Mutating a nanobody against a bacterial DUF4258 protein

The target is a bacterial DUF4258 domain-containing protein.

Target sequence: MQNRHNNLPIMFSSHAKDSMRKRGADEGDIIKTIQQSQWQEAKEGRFEAKLDFPYNKDWNKKHYSTKQVNPVFVIEQGRVVVITVYVFYFN

Starting nanobody, numbered sequentially along the chain: QVQLVESGGGLVQPGRSLRLSCAASGYTFSSSALAWYRQAPGKQRELVASILIDGSSDYADSVKGRFTISRDNGKNTVYLQMNSLKPEDTAVYYCNVQGRGYWGQGTQVTVSS

Predicted structure:
């Protein structure tokens, strides 16, 4: 499954774009997470992937060493459609 | 049963080098992003280096230019080459399969004169 879908076009829903702004994930992080980490099945025929990034910056006035990007997506008509994205900041 | 085993830690003087290894059993690394984390006494765990499926890598700013992550899929092993070691690099180093929650037990690196 992983290698079959690595190179599909990736689209972002309007909800995903809102989540990206609110939570501090850019498209590059999400694309890298989807293409470069192993997918897991989620509920209702969705998929998810997770990747940790070195961060070492402030988010909301607190310093964090690591940012984890967690897109939730589906495969529709030969495309990856990102439904939402979770972002976690931690040390 | 997935098991990750780190090795190669030790006590070294500043400026020296170490190479850490992490071998997996019960899991095949080749389709996963892999990472090294470290945790110093009294501090939280931090991401040091990651290597992606396509072989590209990323590093914490504190180790950039000194550390190199690499993988040997034939040996199911990920490495961390640590050059120009500083006392600030003293920590337990852990390997991790990104997105899966698989962690090793850690290997101690101590850099001291």
């Amino acid at each position: 499954m992983q290698n079959r879908h690595n190179n599909l076009p990736i689209m972002f829903s309007s909800h995903a774009k809102d989540s990206m702004r609110k939570r501090g994930a850019d498209e590059g992080d999400i694309i890298k997470t989807i293409q470069q980490s192993q997918w897991q099945e989620a509920k209702e025929g969705r998929f998810e992937a997770k990747l940790d990034f070195p961060y070492n910056k402030d988010w909301n006035k607190k310093h964090y060493s690591t940012k984890q990007v967690n897109p939730v997506f589906v495969i529709e008509q030969g495309r990856v459609v990102v439904i939402t994205v979770y972002v976690f900041y931690f040390n | 049963q997935v098991q990750l085993v780190e090795s190669g830690g030790g006590l070294v003087q500043p400026g020296r080098s170490l190479r850490l290894s992490c071998a997996a059993s019960g899991y095949t690394f080749s389709s996963s992003a892999l990472a090294w984390y470290r945790q110093a006494p009294g501090k939280q765990r931090e991401l040091v280096a990651s290597i992606l499926i396509d072989g590209s890598s990323d590093y914490a700013d504190s180790v950039k230019g000194r550390f190199t992550i690499s993988r040997d899929n034939g040996k199911n092993t990920v490495y961390l080459q640590m050059n120009s070691l500083k006392p600030e690099d003293t920590a337990v180093y852990y390997c991790n399969v990104q997105g899966r929650g698989y962690w090793g037990q850690g290997t101690q690196v101590t850099v001291s004169s």

All structures here are computed models, and the binding outcomes are predictions drawn from them, not measurements.

The first variant, G99A, has lower predicted affinity than the starting design. In the binder's CDR3, Gly99 hydrogen-bonds through its backbone to target Gln40. Alanine keeps that bond and adds contact with target Gln38, but neighboring binder Gln98 loses its hold on target Leu51 and Asp52. Even a methyl group may be enough to shift this loop.

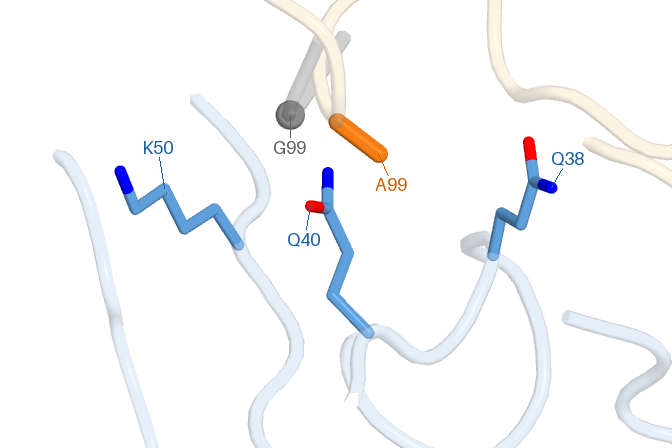
G99A near target Gln38, Gln40 and Lys50, with the old side chain gray, the new one orange and target residues blue. Dashes in these pictures mark polar contacts in a single prediction; the description keeps to bonds found in a majority of the models.

L52V+Y59V, in CDR2, is predicted to be neutral, so the starting design remains the parent. Binder Val52 meets target Lys32, Gln36 and Leu51 as leucine did, suggesting that a smaller aliphatic group suffices. Binder position 59 only grazes target Pro54 either way. A new hydrogen bond between the backbones of binder Ile53 and target Gln36 brings no net gain.

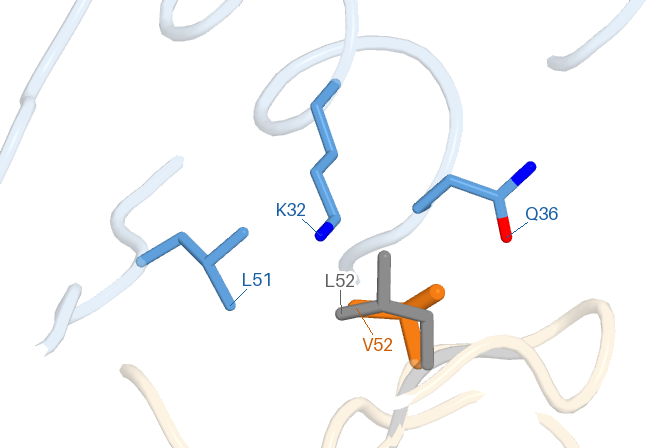
L52V beside target Lys32, Gln36 and Leu51.

With G99E, predicted affinity decreases. Glutamate retains the backbone bond to target Gln40, lies against target Ser37 and Gln38, and hydrogen-bonds to the latter's backbone. These added contacts do not explain the loss. Since alanine also fares worse, the loop may depend on glycine's small size or conformational freedom.

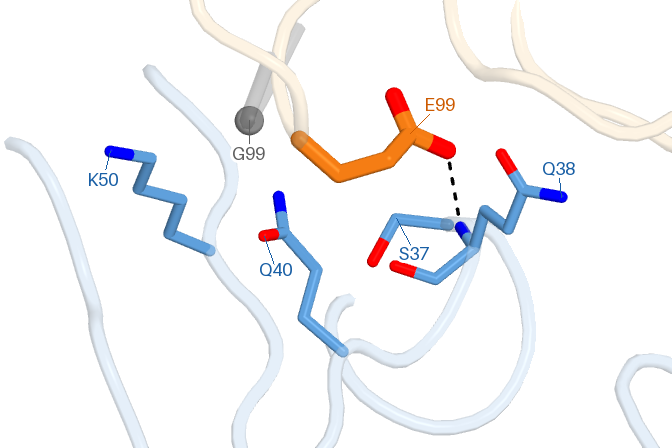
G99E with target Ser37, Gln38, Gln40 and Lys50.

Q98L+R100E is a far poorer predicted binder. In the parent's CDR3, Gln98 rests against target Leu51 and Asp52 and hydrogen-bonds to the Asp52 backbone, while binder Arg100 contacts target Gln38. Leucine cannot make that side-chain bond, and glutamate reverses a charge. Either could matter, but the variant cannot be reliably placed on the target.

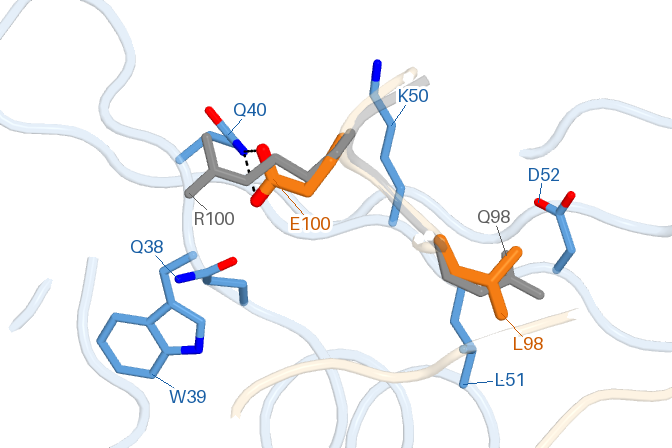
Q98L+R100E near target Gln38, Gln40, Leu51 and Asp52.

S31K+D54S is predicted to be strongly deleterious. Ser31 in CDR1 merely brushes target Gln38, whereas Asp54 in CDR2 hydrogen-bonds to target Gln36 through both backbone and side chain. The new complex is too uncertain to interpret, and the effects of adding lysine and removing aspartate cannot be separated.

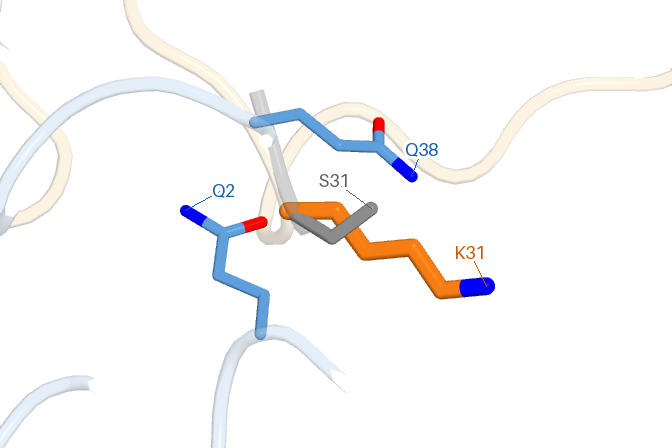
S31K with target Gln2 and Gln38.

I53Y+R100H is inferior to the parent by the score. Binder Ile53 originally sits against target Gln36 and bonds to it through the backbone, and binder Arg100 lies along target Gln38. Rigid rings may suit these sites less well, though the model offers no dependable arrangement in which to check this.

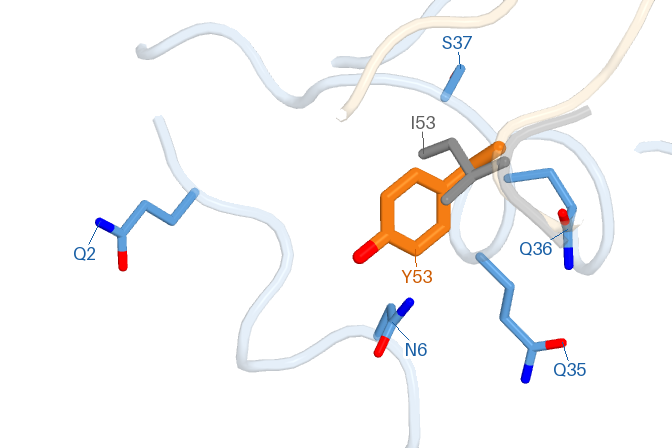
I53Y near target Gln35, Gln36 and Ser37.

Predicted affinity decreases sharply with L52P+D58S. The parent's Leu52 nestles among target Lys32, Gln36 and Leu51, and its Asp58 touches target Pro54. Proline restricts the backbone and removes an amide hydrogen, so it might distort CDR2. However, the variant's position on the target is unresolved, and serine may contribute too.

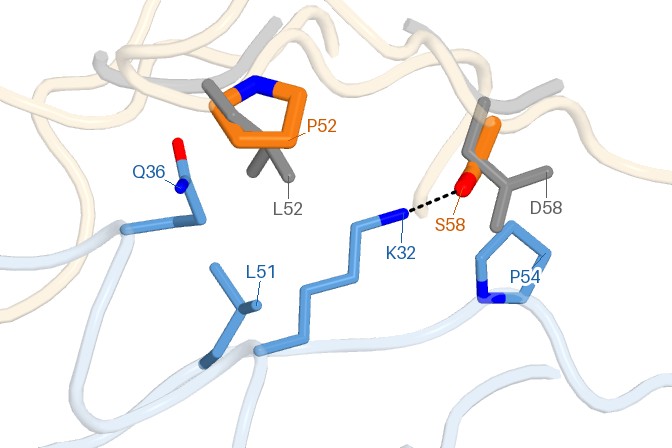
L52P+D58S with target Lys32, Gln36, Leu51 and Pro54.

S31T leaves predicted affinity about the same. Threonine, like serine, only skims target Gln38, so its extra methyl group apparently finds little to engage at this edge of the interface.

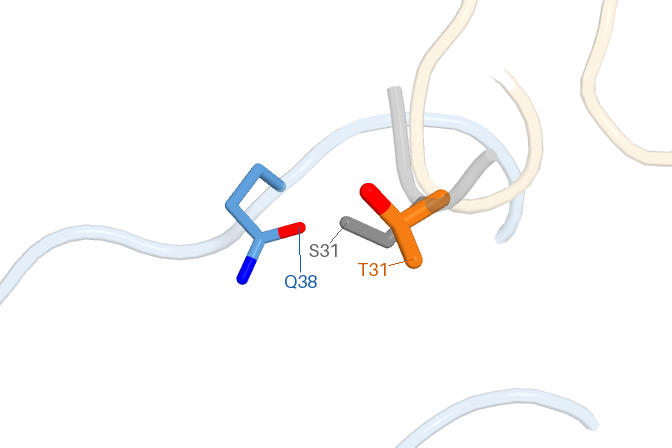
S31T beside target Gln38.

I53H gives a poorer predicted binder. Histidine still lies against target Gln36, and their backbones share a hydrogen bond. The contacts show no obvious defect, although a flat, polar ring differs considerably from isoleucine's branched hydrocarbon.

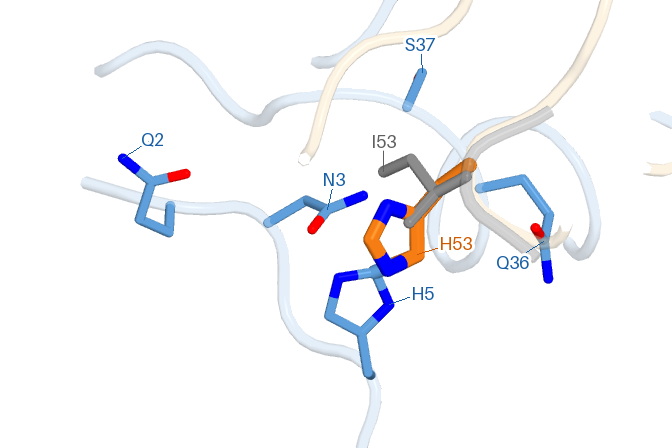
I53H near target His5, Gln36 and Ser37.

S31V is predicted to be neutral. Valine removes the hydroxyl group and keeps the same marginal contact with target Gln38, which suggests that polarity at binder position 31 matters little.

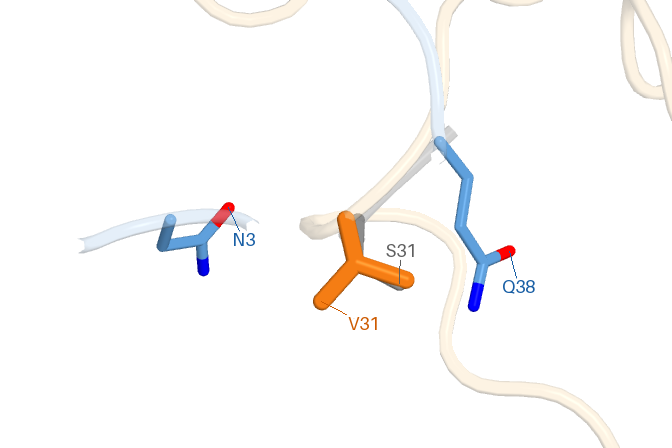
S31V with target Asn3 and Gln38.

For I53S, predicted affinity is lower. Serine preserves the contact and backbone bond with target Gln36 and adds a side-chain hydrogen bond to it, while binder Ala33 gains contact with target Ser37. The new bond competes with water and may not repay the loss of nonpolar surface.

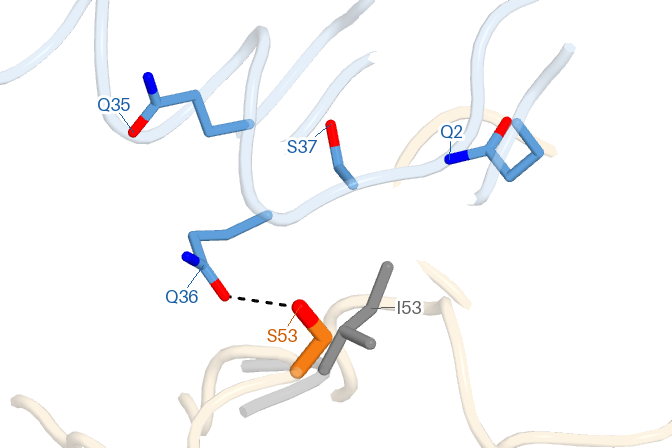
I53S beside target Gln35, Gln36 and Ser37.

I53F is predicted to be deleterious. Phenylalanine keeps the interactions with target Gln36 and reaches target Asn6, and binder Ala33 again meets target Ser37. Hydrophobicity alone thus seems insufficient. With histidine, serine and phenylalanine all inferior, isoleucine's branched aliphatic shape may be what suits this site.

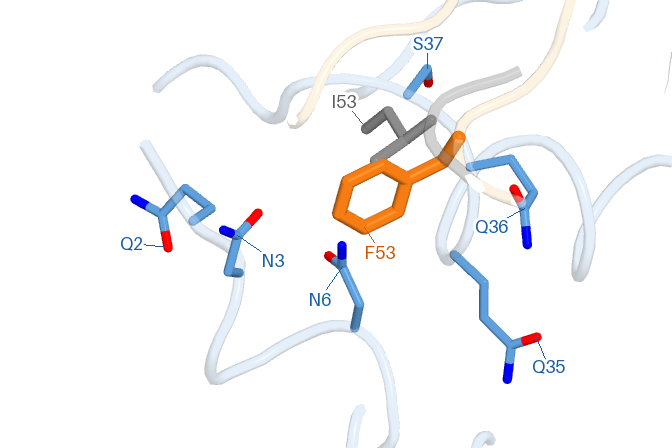
I53F near target Asn6, Gln36 and Ser37.

S32P lowers predicted affinity. Ser32 in CDR1 hydrogen-bonds to target Gln38, whereas proline makes no persistent contact. Elsewhere, binder Phe29 reaches target Gln38 and binder Asp58 forms a salt bridge with target Lys32, but these apparently do not offset the lost bond or the constrained backbone.

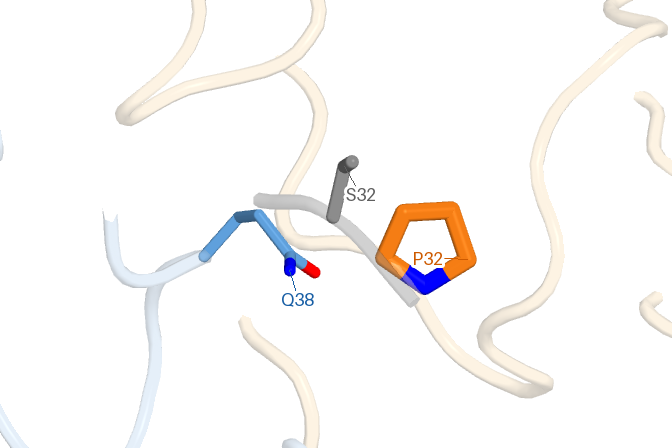
S32P with target Gln38.

Y27W is level with the parent by the score. In CDR1, tyrosine's hydrogen bond to target Gln38 gives way to tryptophan resting against the same residue. The exchange appears roughly even and is not carried forward.

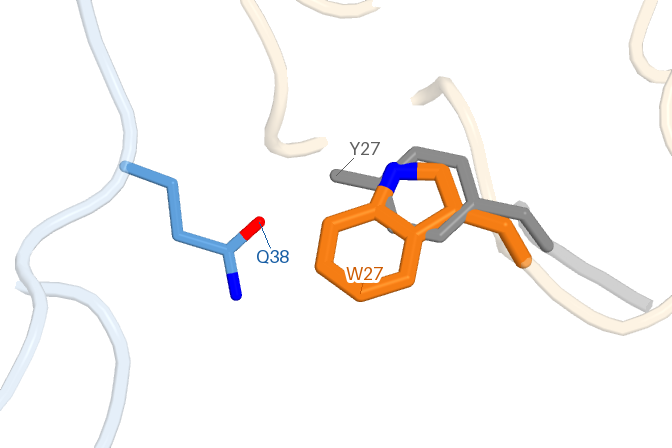
Y27W beside target Gln38.

D58L increases predicted affinity, and this variant becomes the parent. Aspartate at this CDR2 position touched only target Pro54, while leucine covers both Phe53 and Pro54 of the target. These nonpolar rings offer a carboxylate little in return for shedding water, so a hydrocarbon side chain is probably the better match.

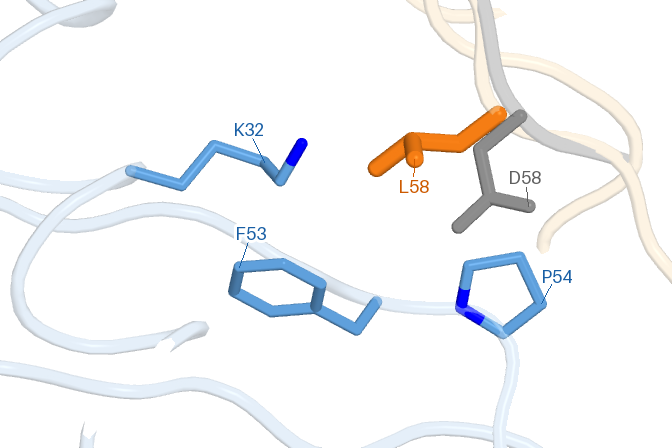
D58L with target Lys32, Phe53 and Pro54.

D54Q+Y59W is a better predicted binder than the D58L parent, and both mutations are kept. Binder Gln54 retains its contact and backbone bond with target Gln36 but lacks aspartate's side-chain bond. That target residue now hydrogen-bonds to binder Ser56, and its bond with binder Ile53 becomes backbone to backbone. Binder Ala33 also gains contact with target Ser37, while binder Trp59, like tyrosine, hardly reaches target Pro54. CDR2 may settle more favorably, but neither mutation can be credited alone.

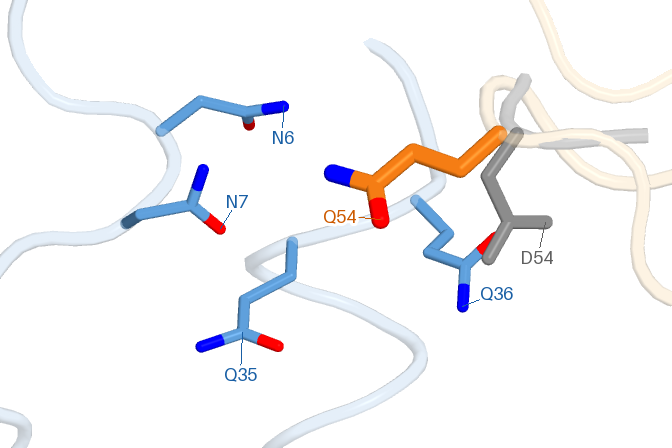
D54Q near target Asn6, Asn7, Gln35 and Gln36.

S32D+L52R has far lower predicted affinity than this new parent. Binder Ser32 had hydrogen-bonded to target Gln38, and binder Leu52 had fitted against target Lys32, Gln36 and Leu51. Both mutations introduce charge, and arginine might crowd its site or repel the lysine. With no trustworthy model of the complex, the cause stays open.

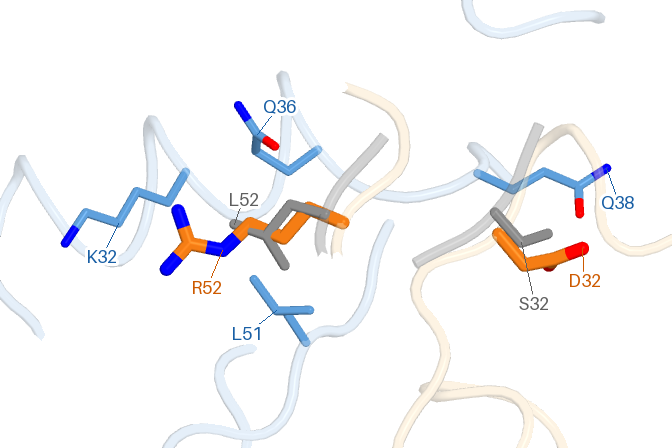
S32D+L52R with target Lys32, Gln36, Gln38 and Leu51.

S56D is predicted to be beneficial and joins the parent. Serine at this CDR2 position offered a hydrogen bond to target Gln36. Aspartate keeps that bond, sits against the same residue and adds a salt bridge to target Lys32. The charge probably helps because it finds a complementary partner without sacrificing the existing interaction.

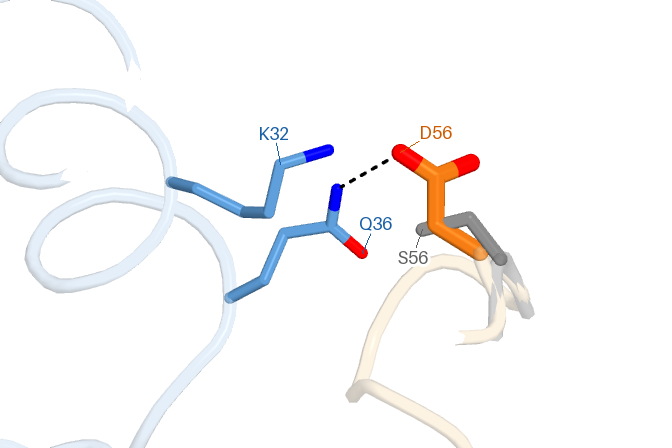
S56D beside target Lys32 and Gln36.

With S31L, predicted affinity is essentially unchanged, and the parent keeps serine. Even the longer leucine makes only glancing contact with target Gln38, consistent with a peripheral position.

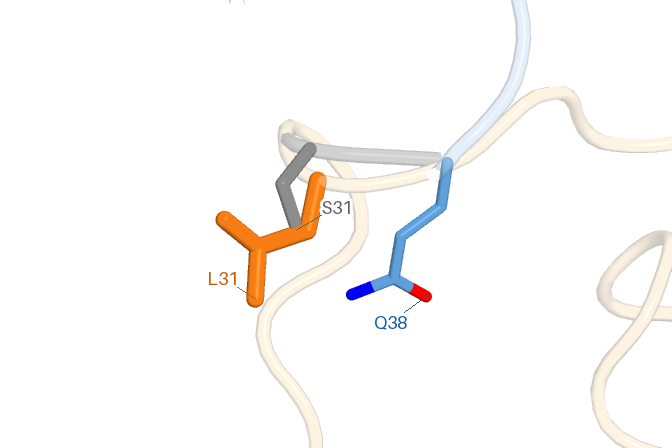
S31L with target Gln38.

The best design overall carries D54Q+S56D+D58L+Y59W, all in CDR2. It is a far better predicted binder than the starting nanobody, although confidence in its modeled interface is moderate.

Final sequence: QVQLVESGGGLVQPGRSLRLSCAASGYTFSSSALAWYRQAPGKQRELVASILIQGDSLWADSVKGRFTISRDNGKNTVYLQMNSLKPEDTAVYYCNVQGRGYWGQGTQVTVSS

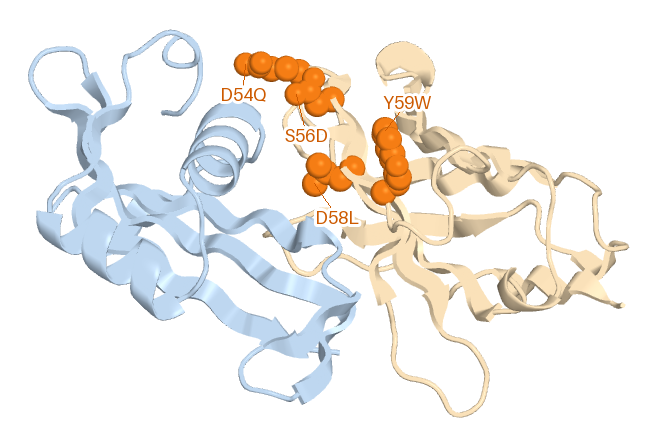
The whole final complex, with the target pale blue, the binder pale orange and side chains that differ from the start as orange spheres.

The predictions favor a binder whose CDR2 matches the target's chemistry patch by patch. Binder position 58 suits leucine against target Phe53 and Pro54, and position 56 suits aspartate between target Lys32 and Gln36. The binder's position 52 calls for an aliphatic residue such as leucine, and its position 53 for isoleucine. Backbone bonds from binder residues 53 and 54 hold target Gln36, with the binder's Gln54 and Trp59 supported only as a pair.

Beyond CDR2, the models favor keeping binder Gln98 against target Leu51 and Asp52, binder Gly99 at target Gln40, and binder Arg100 at target Gln38, which tyrosine or tryptophan at binder position 27 also engages. The nanobody's framework residues Tyr37, Gln44 and Leu47 contribute contacts but are untested, while its position 31 accepts threonine, valine or leucine without gain. The predictions disfavor enlarging binder Gly99, replacing its Ile53 with serine or a ring, and putting proline at its position 32. Proline and arginine at binder position 52 are suspect, though each appears only alongside another mutation. Extra contacts alone do not ensure higher predicted affinity: the side chain apparently must suit both the target surface and its own loop.